A two-helix minibinder against a cupin domain

The target was a cupin type-2 domain-containing protein from the Bacteroidota/Chlorobiota group, and the sequence used may represent just one domain of it.

Target sequence: MKYLSLVLAIIVTVNCNSRSSLENTHTHFQLESGNLMSDISEDLLGNSLTYPDGDPSLTTSVAVWESGFVSPWHYHPFTGSATVLQGELTVDFDTTSSINDSDGDKVSSMRKTFKAGEAIMAIQNVWHQASNQSDEQLIFMVSWIGEKGKPVVMQ

Starting binder, 66 residues: SREVEFLELSVASQRQSVETAREKVEEARARDPGSPKLQKLQKKLKAVEEFLASLERELAEARRRA

Computed backbone of the complex, before any changes:
Amino acid sequence: MKYLSLVLAIIVTVNCNSRSSLENTHTHFQLESGNLMSDISEDLLGNSLTYPDGDPSLTTSVAVWESGFVSPWHYHPFTGSATVLQGELTVDFDTTSSINDSDGDKVSSMRKTFKAGEAIMAIQNVWHQASNQSDEQLIFMVSWIGEKGKPVVMQ
Amino acid sequence: SREVEFLELSVASQRQSVETAREKVEEARARDPGSPKLQKLQKKLKAVEEFLASLERELAEARRRA
Repeated sequence: MKYLSLVLAIIVTVNCNSRSSLENTHTHFQLESGNLMSDISEDLLGNSLTYPDGDPSLTTSVAVWESGFVSPWHYHPFTGSATVLQGELTVDFDTTSSINDSDGDKVSSMRKTFKAGEAIMAIQNVWHQASNQSDEQLIFMVSWIGEKGKPVVMQ
Repeated sequence: SREVEFLELSVASQRQSVETAREKVEEARARDPGSPKLQKLQKKLKAVEEFLASLERELAEARRRA
């Protein structure tokens, strides 16, 4: 029997339903009032903030990743605000590959880790791979400042 | 400690990345030593080696704290 794409979706559902569904998975966000980021105009790589020239749009996504989850290598053509709500986000960047090199091998040339309560400007046009390297569930949210009809994630 | 264990795994993974990058440089050098592809691969190799050195320093520091 093959356990490819369909089995992956089924396994996640079955595992949650069969054994783990009774454990406490309730999340309590313990944030204080105030700015998580304030008046920033550069990302962590030193690139200046720019807004898109096209027809504007917003996209906000939530990620809920279990321990050990690893994303594909990807990049974002647009910037935004990323906030870690729970757990720890690890990001590996490839600062040596062009965004036009989708088929080339990606390498980790830099790593950053972000904890609950931290916010950053989303990195634009840099290949990266995000992961949950900790023992806790990771919850984070990204709001992208984009252009209508254009994707916020490229692979 | 958990910090030391995480860094040990990170170093091991990055050592493998360096080895792979070295193999790709040697393959490209054998094929065409003057190519732009070789220059690109050499830049990648330098980047992954520098990051490995950084991880090794961080691991050594973490071991001293443990």

The site combined strand residues, including the target's S109, M110 and R111, with surrounding loops. Those loops supplied the acids D94 and D105, the hydroxyls of T96 and S97, the greasy V107, and the stretch from Q133 to D135. All structures and outcomes here came from computer predictions, with no affinity ever measured.

At the start, the binder's first helix rested F6 against the target's Q133, hydrogen bonded S10 to R111 and Q14 to the backbone of S108, and paired K24 with D105. On its second helix, K40 paired with the target's D101, while K44 formed a salt bridge with D94 and hydrogen bonds with T96 and S97. V48 lay against V107, and F51 covered S108 through R111. A script chose the swaps, all in the binder, and each candidate was built from and compared with the best design so far, the current lead.

We begin with the consequences of S10Q, K24I and V48F: predicted binding worsened sharply. The candidate could not be placed reliably on the target, leaving only the old contacts to reason from. Glutamine may have been too long for the serine's hydrogen bond to the target's R111, isoleucine had no charge to offer D105, and phenylalanine may have crowded V107. Any of these could have been responsible.

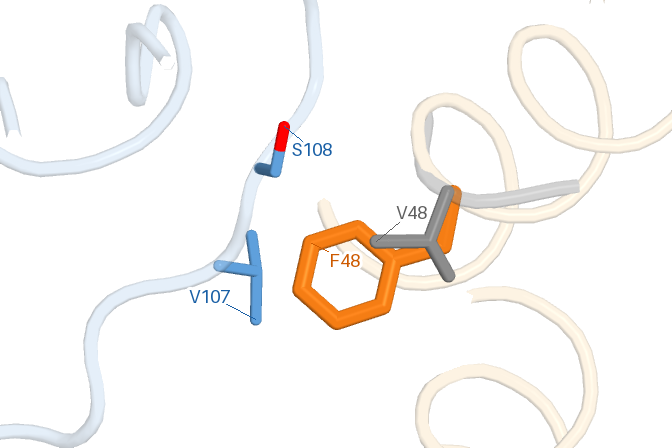
V48F overlaid on the earlier design's pose near the target's V107 and S108, with the old side chain gray, the new one orange and target residues blue. Each close-up shows one of several predicted models, with close polar atoms joined by dashes; the discussion ignores those that don't recur across predictions.

The binder next received S10T, K24I and K40M. The outcome was a large decline in predicted binding, again without a trustworthy model of the complex. Threonine kept a hydroxyl that might have reached the target's R111, but the lysines paired with D105 and D101 both became uncharged. Losing charge complementarity with this acidic region was a plausible cause, although the added methyl at position 10 could also have interfered.

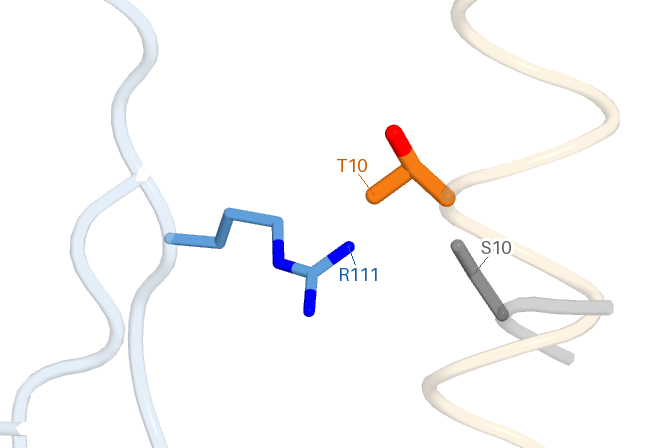
S10T beside the target's R111.

With F6L and F51G, the binder was predicted to be much looser than the current lead. No dependable binding geometry emerged. Both swaps removed aromatic rings from the interface, one at the target's Q133 and the other across S108 through R111. Glycine left no side chain to cover that strand and also tends to destabilize helices, so packing and folding might both have suffered.

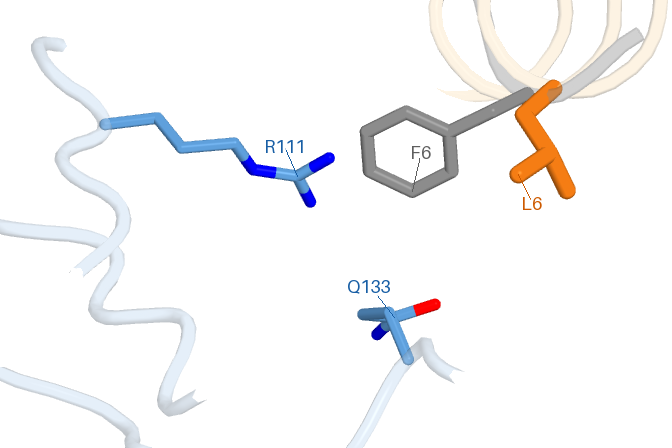
F6L overlaid on the earlier design's pose, with the target's R111 and Q133.

For K24E and F51I, the computed consequence was far weaker binding. The position of the binder became uncertain here too. Glutamate put a negative charge where lysine had paired with the target's D105, inviting repulsion. Isoleucine remained hydrophobic, but its compact, branched shape probably could not spread along the strand as a flat ring had. The starting design remained the current lead.

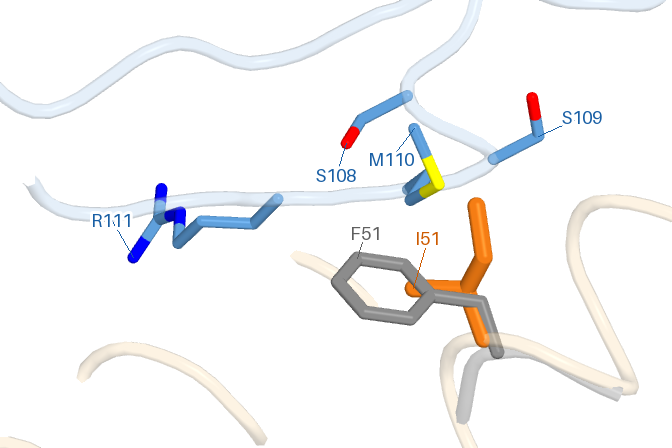
F51I overlaid on the earlier design's pose, with the target's S108, S109, M110 and R111.

Another candidate introduced R31E and K44R. The outcome was a large improvement in predicted binding. Position 31 made no lasting contact with the target before or after. Arginine at 44 preserved the salt bridge to the target's D94 and the hydrogen bonds to T96 and S97, and it also nestled against T96 and V107 and hydrogen bonded to the backbone of D105. Its broad guanidinium group can donate hydrogen bonds in several directions, which seemed well suited to this oxygen-rich pocket.

Elsewhere, the binder's unchanged R2 gained hydrogen bonds to the target's S67 and the backbone of Q133, and settled against S134. The contacts made K44R the more obvious explanation, but R31E was never tested separately. Both swaps were carried forward.

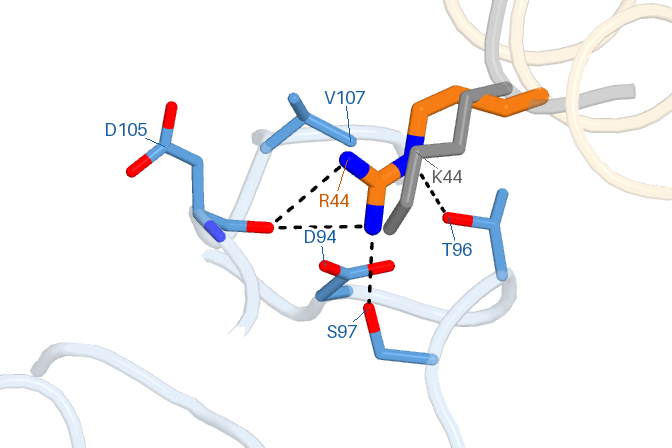
K44R among the target's D94, T96, S97, D105 and V107.

Carrying S17T and S54E, the following candidate was expected to bind more tightly than the current lead. Neither serine had held a steady contact. Threonine at 17 now touched the target's V107, plausibly because its extra methyl could join the small hydrophobic cluster made there by the binder's V48 and R44. E54 stayed clear of the target, so any contribution from it was presumably indirect. The pair became part of the lead.

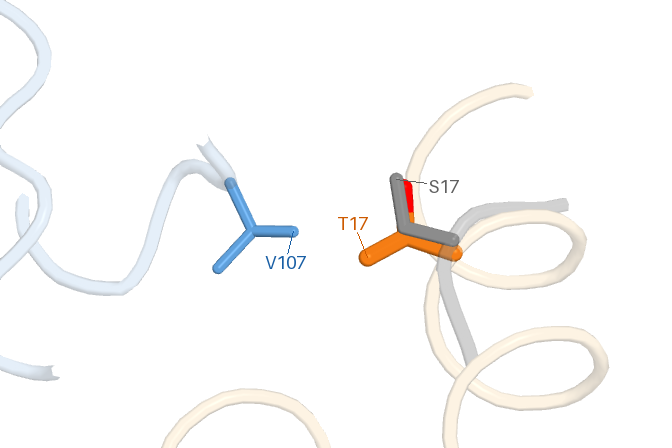
S17T next to the target's V107.

Then came S13K, Q42E and K43A, whose predicted consequence was improved binding. None of these positions engaged the target steadily, in either form. The binder's R2 did gain contact with the target's Q133 and a hydrogen bond to the backbone of S134, but the contacts did not reveal how the swaps brought that about. All three were kept in the new lead.

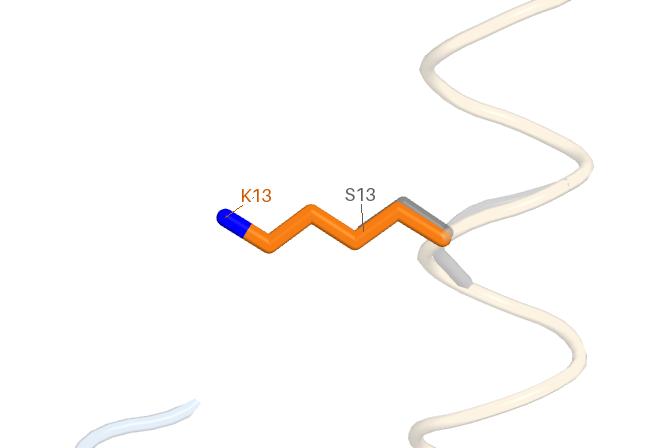
S13K, with no target residue near enough to be drawn.

The binder was then changed by R2A and F51L. The result was a steep fall in predicted binding, with no convincing placement on the target. In the lead, R2 hydrogen bonded to the target's S67 and the backbones of Q133 and S134, lay along that loop, and formed a salt bridge with D135. Alanine had neither the reach nor the charge for this. Leucine simultaneously offered the strand less flat surface than F51 had, so two separate parts of the interface were probably weakened.

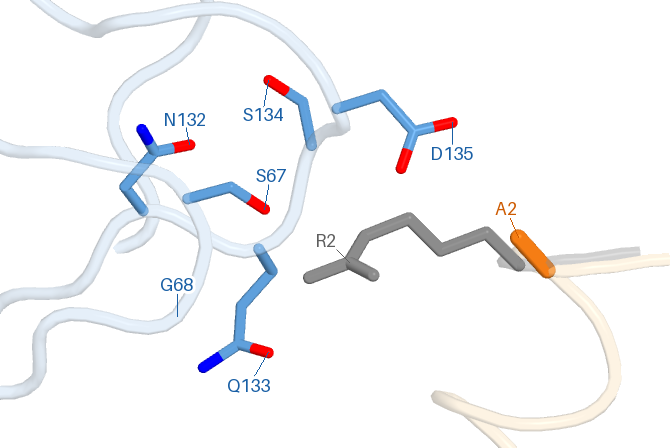
R2A overlaid on the earlier design's pose, with the target's S67, G68 and N132 through D135.

A candidate with R2Y, S10Q and F51W looked far looser than the current lead in the predictions. Its arrangement on the target was unresolved. Tyrosine could hydrogen bond but could not replace the salt bridge to the target's D135, and glutamine again lengthened the side chain facing R111. Tryptophan preserved aromatic character at 51, though its larger ring system may not have fitted. The effects could not be separated.

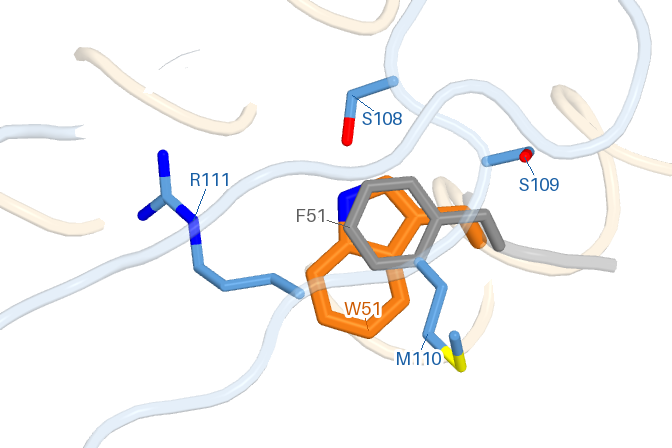
F51W alongside the target's S108 through R111.

As for R44F and F51H, modelled binding worsened greatly. There was no reliable complex to inspect. Phenylalanine at 44 brought a nonpolar ring to the target's D94, T96 and S97, where arginine had supplied charge and hydrogen bonds. Histidine at 51 kept a ring, but a smaller and more polar one that probably covered the strand less well.

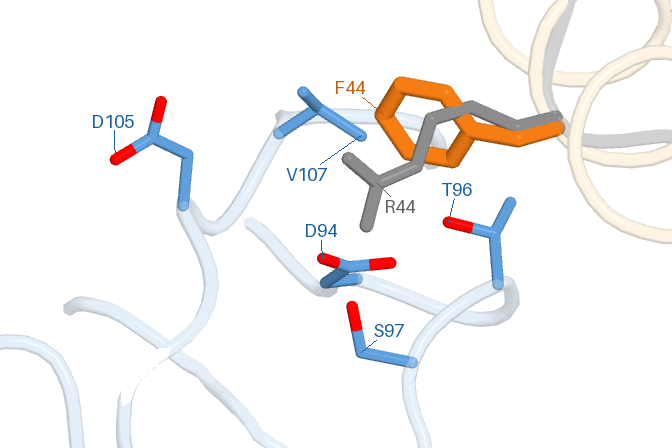
R44F overlaid on the earlier design's pose, among the target's D94, T96, S97, D105 and V107.

The next changes were F51Q and L55F. The outcome was a major decline in predicted binding, this time with contacts to examine. Q51 still touched the target's S109 and M110 and added hydrogen bonds to the backbones of M110 and R111, but no longer lay against S108 or R111. F55 leaned on R111, which leucine had only grazed. Meanwhile the binder shifted, and its R2 lost contact with Q133 and the backbone of S134. The new local interactions apparently did not make up for the reduced coverage and altered position.

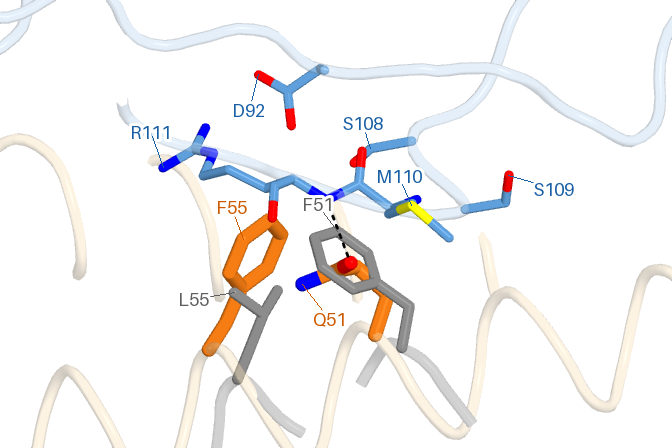
F51Q and L55F with the target's D92 and S108 through R111.

With R44Q and V48T in place, the binder was expected to be much looser than the current lead. Q44 still reached the target's S97, V107 and the backbone of D105, but lost T96 and, being neutral, the salt bridge to D94. T48 stayed against V107, although with a hydroxyl in place of a methyl. The binder's R2 let go of S67 and Q133, and its K13 came near the like-charged R111. The binder's K24 regained a salt bridge with D105 that the lead lacked, evidently without offsetting these changes.

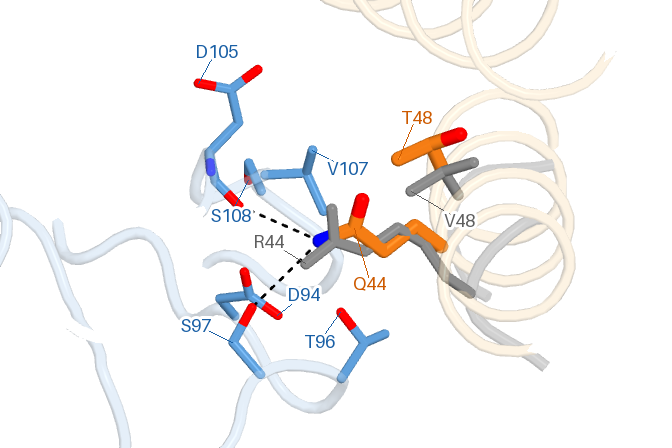
R44Q and V48T with the target's D94, T96, S97, D105, V107 and S108.

We turn to R2H, R44H and F51W, for which predicted binding dropped a long way. The modelling found no credible placement. Histidine is shorter than arginine and mostly neutral at physiological pH, so the salt bridges to the target's D135 and D94 were probably both lost. Tryptophan's bulk over the strand may have added to the difficulty.

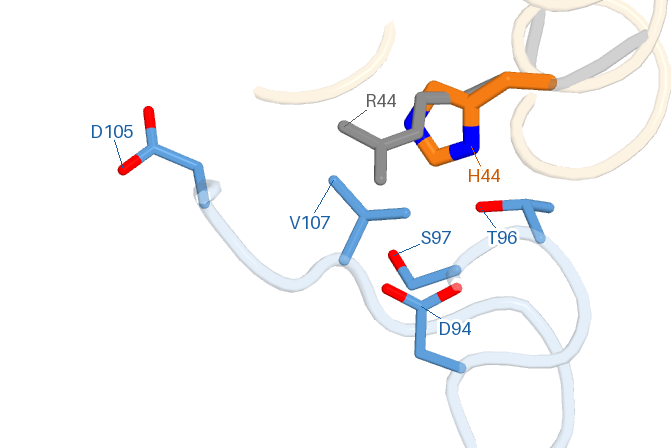
R44H overlaid on the earlier design's pose, with the target's D94, T96, S97, D105 and V107.

A further candidate made the swaps L7M and R44Q. The outcome was a large loss of predicted binding. L7 had only brushed the target's R111, and methionine made no steady contact. Q44 this time held T96 and V107 while giving up D94, S97 and the backbone of D105. Glutamine thus found different partners in its two candidates, but in neither did it span the pocket. The binder's K24 again paired with D105, and its R2 again loosened from Q133, along with the backbone of S134.

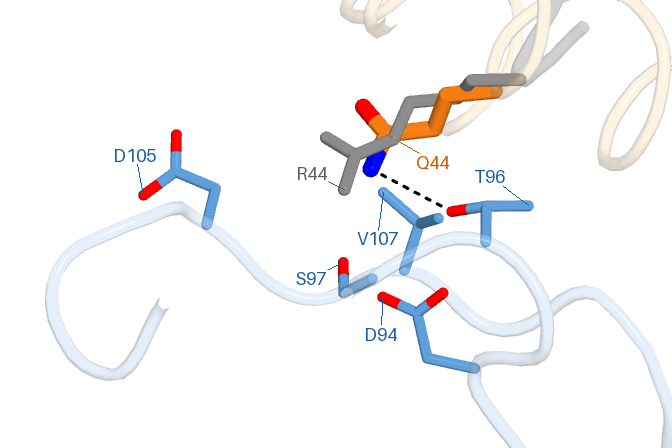
R44Q among the target's D94, T96, S97, D105 and V107.

Bearing F6L, L7A and R44M, the binder was computed to be far looser than the current lead. F6 had by now been resting on the target's T90, R111 and Q133, whereas leucine merely skimmed Q133. Alanine at 7 lost the faint touch on R111. M44 kept only the contact with V107, suggesting that a long greasy chain could imitate arginine's stem but not its polar tip. The binder's R2 also lost part of its hold, including S67, while the K24 salt bridge to D105 reappeared.

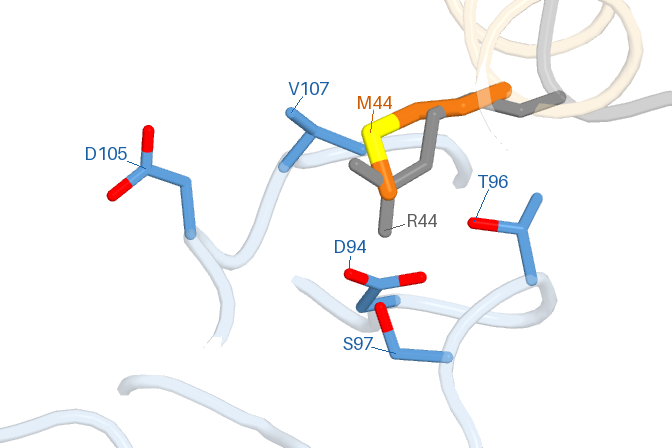
R44M with the target's D94, T96, S97, D105 and V107.

For L7E, R44K and L55M, the consequence was much weaker predicted binding. Neither E7 nor M55 kept the leucines' light contact with the target's R111, and the glutamate formed no salt bridge to it. K44 touched T96 and V107 and hydrogen bonded to S97 and the backbone of D105, but lacked the D94 salt bridge and the T96 hydrogen bond. Lysine had made both in the starting design, so it seemed able to reach each partner without holding them all together. Once more the binder's K24 paired with D105 as its R2 slipped from Q133 and the backbone of S134.

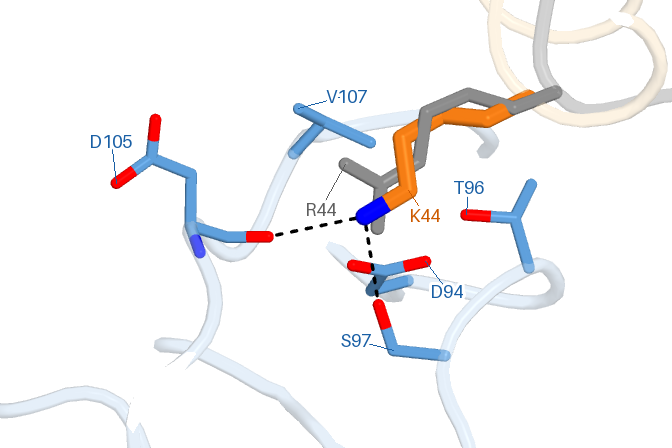
R44K with the target's D94, T96, S97, D105 and V107.

The best design overall was therefore the lead carrying S13K, S17T, R31E, Q42E, K43A, K44R and S54E. It had a confidently modelled interface and was predicted to bind far better than the start.

Final sequence: SREVEFLELSVAKQRQTVETAREKVEEARAEDPGSPKLQKLEARLKAVEEFLAELERELAEARRRA

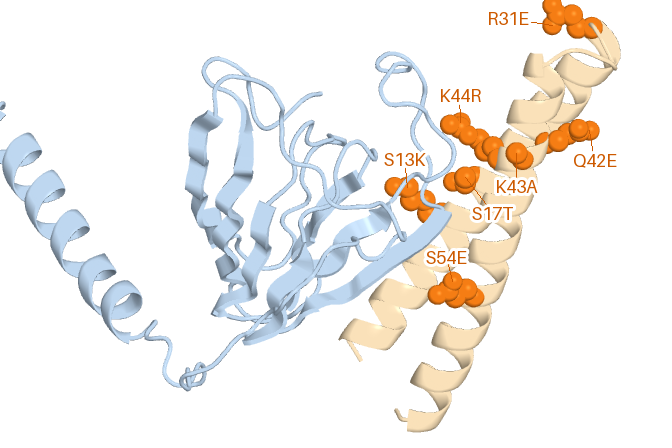
The whole final complex, with the target pale blue, the binder pale orange and side chains that differ from the start shown as orange spheres.

Taken together, the predictions favored an arginine at binder position 44, serving the target's D94, T96, S97, D105 and V107 at once, and another at position 2, reaching S67 and the loop from Q133 to D135. They favored phenylalanine at 51, across S108 through R111, and at 6, against T90, R111 and Q133. Smaller side chains completed the modelled interface, with the binder's T17 and V48 on the target's V107, S10 hydrogen bonding to R111, and Q14, which was never varied, bonding to the backbone of S108.

The predictions argued against replacing either arginine, even with lysine at 44, and against smaller, larger or more polar substitutes for F51, with the caution that every such swap came in company. They also gave little reason to chase an isolated new contact. Extra backbone hydrogen bonds at 51 and a restored salt bridge at 24 both appeared in candidates predicted to bind far less well, while the favored design kept both arginines and both aromatic rings engaged together.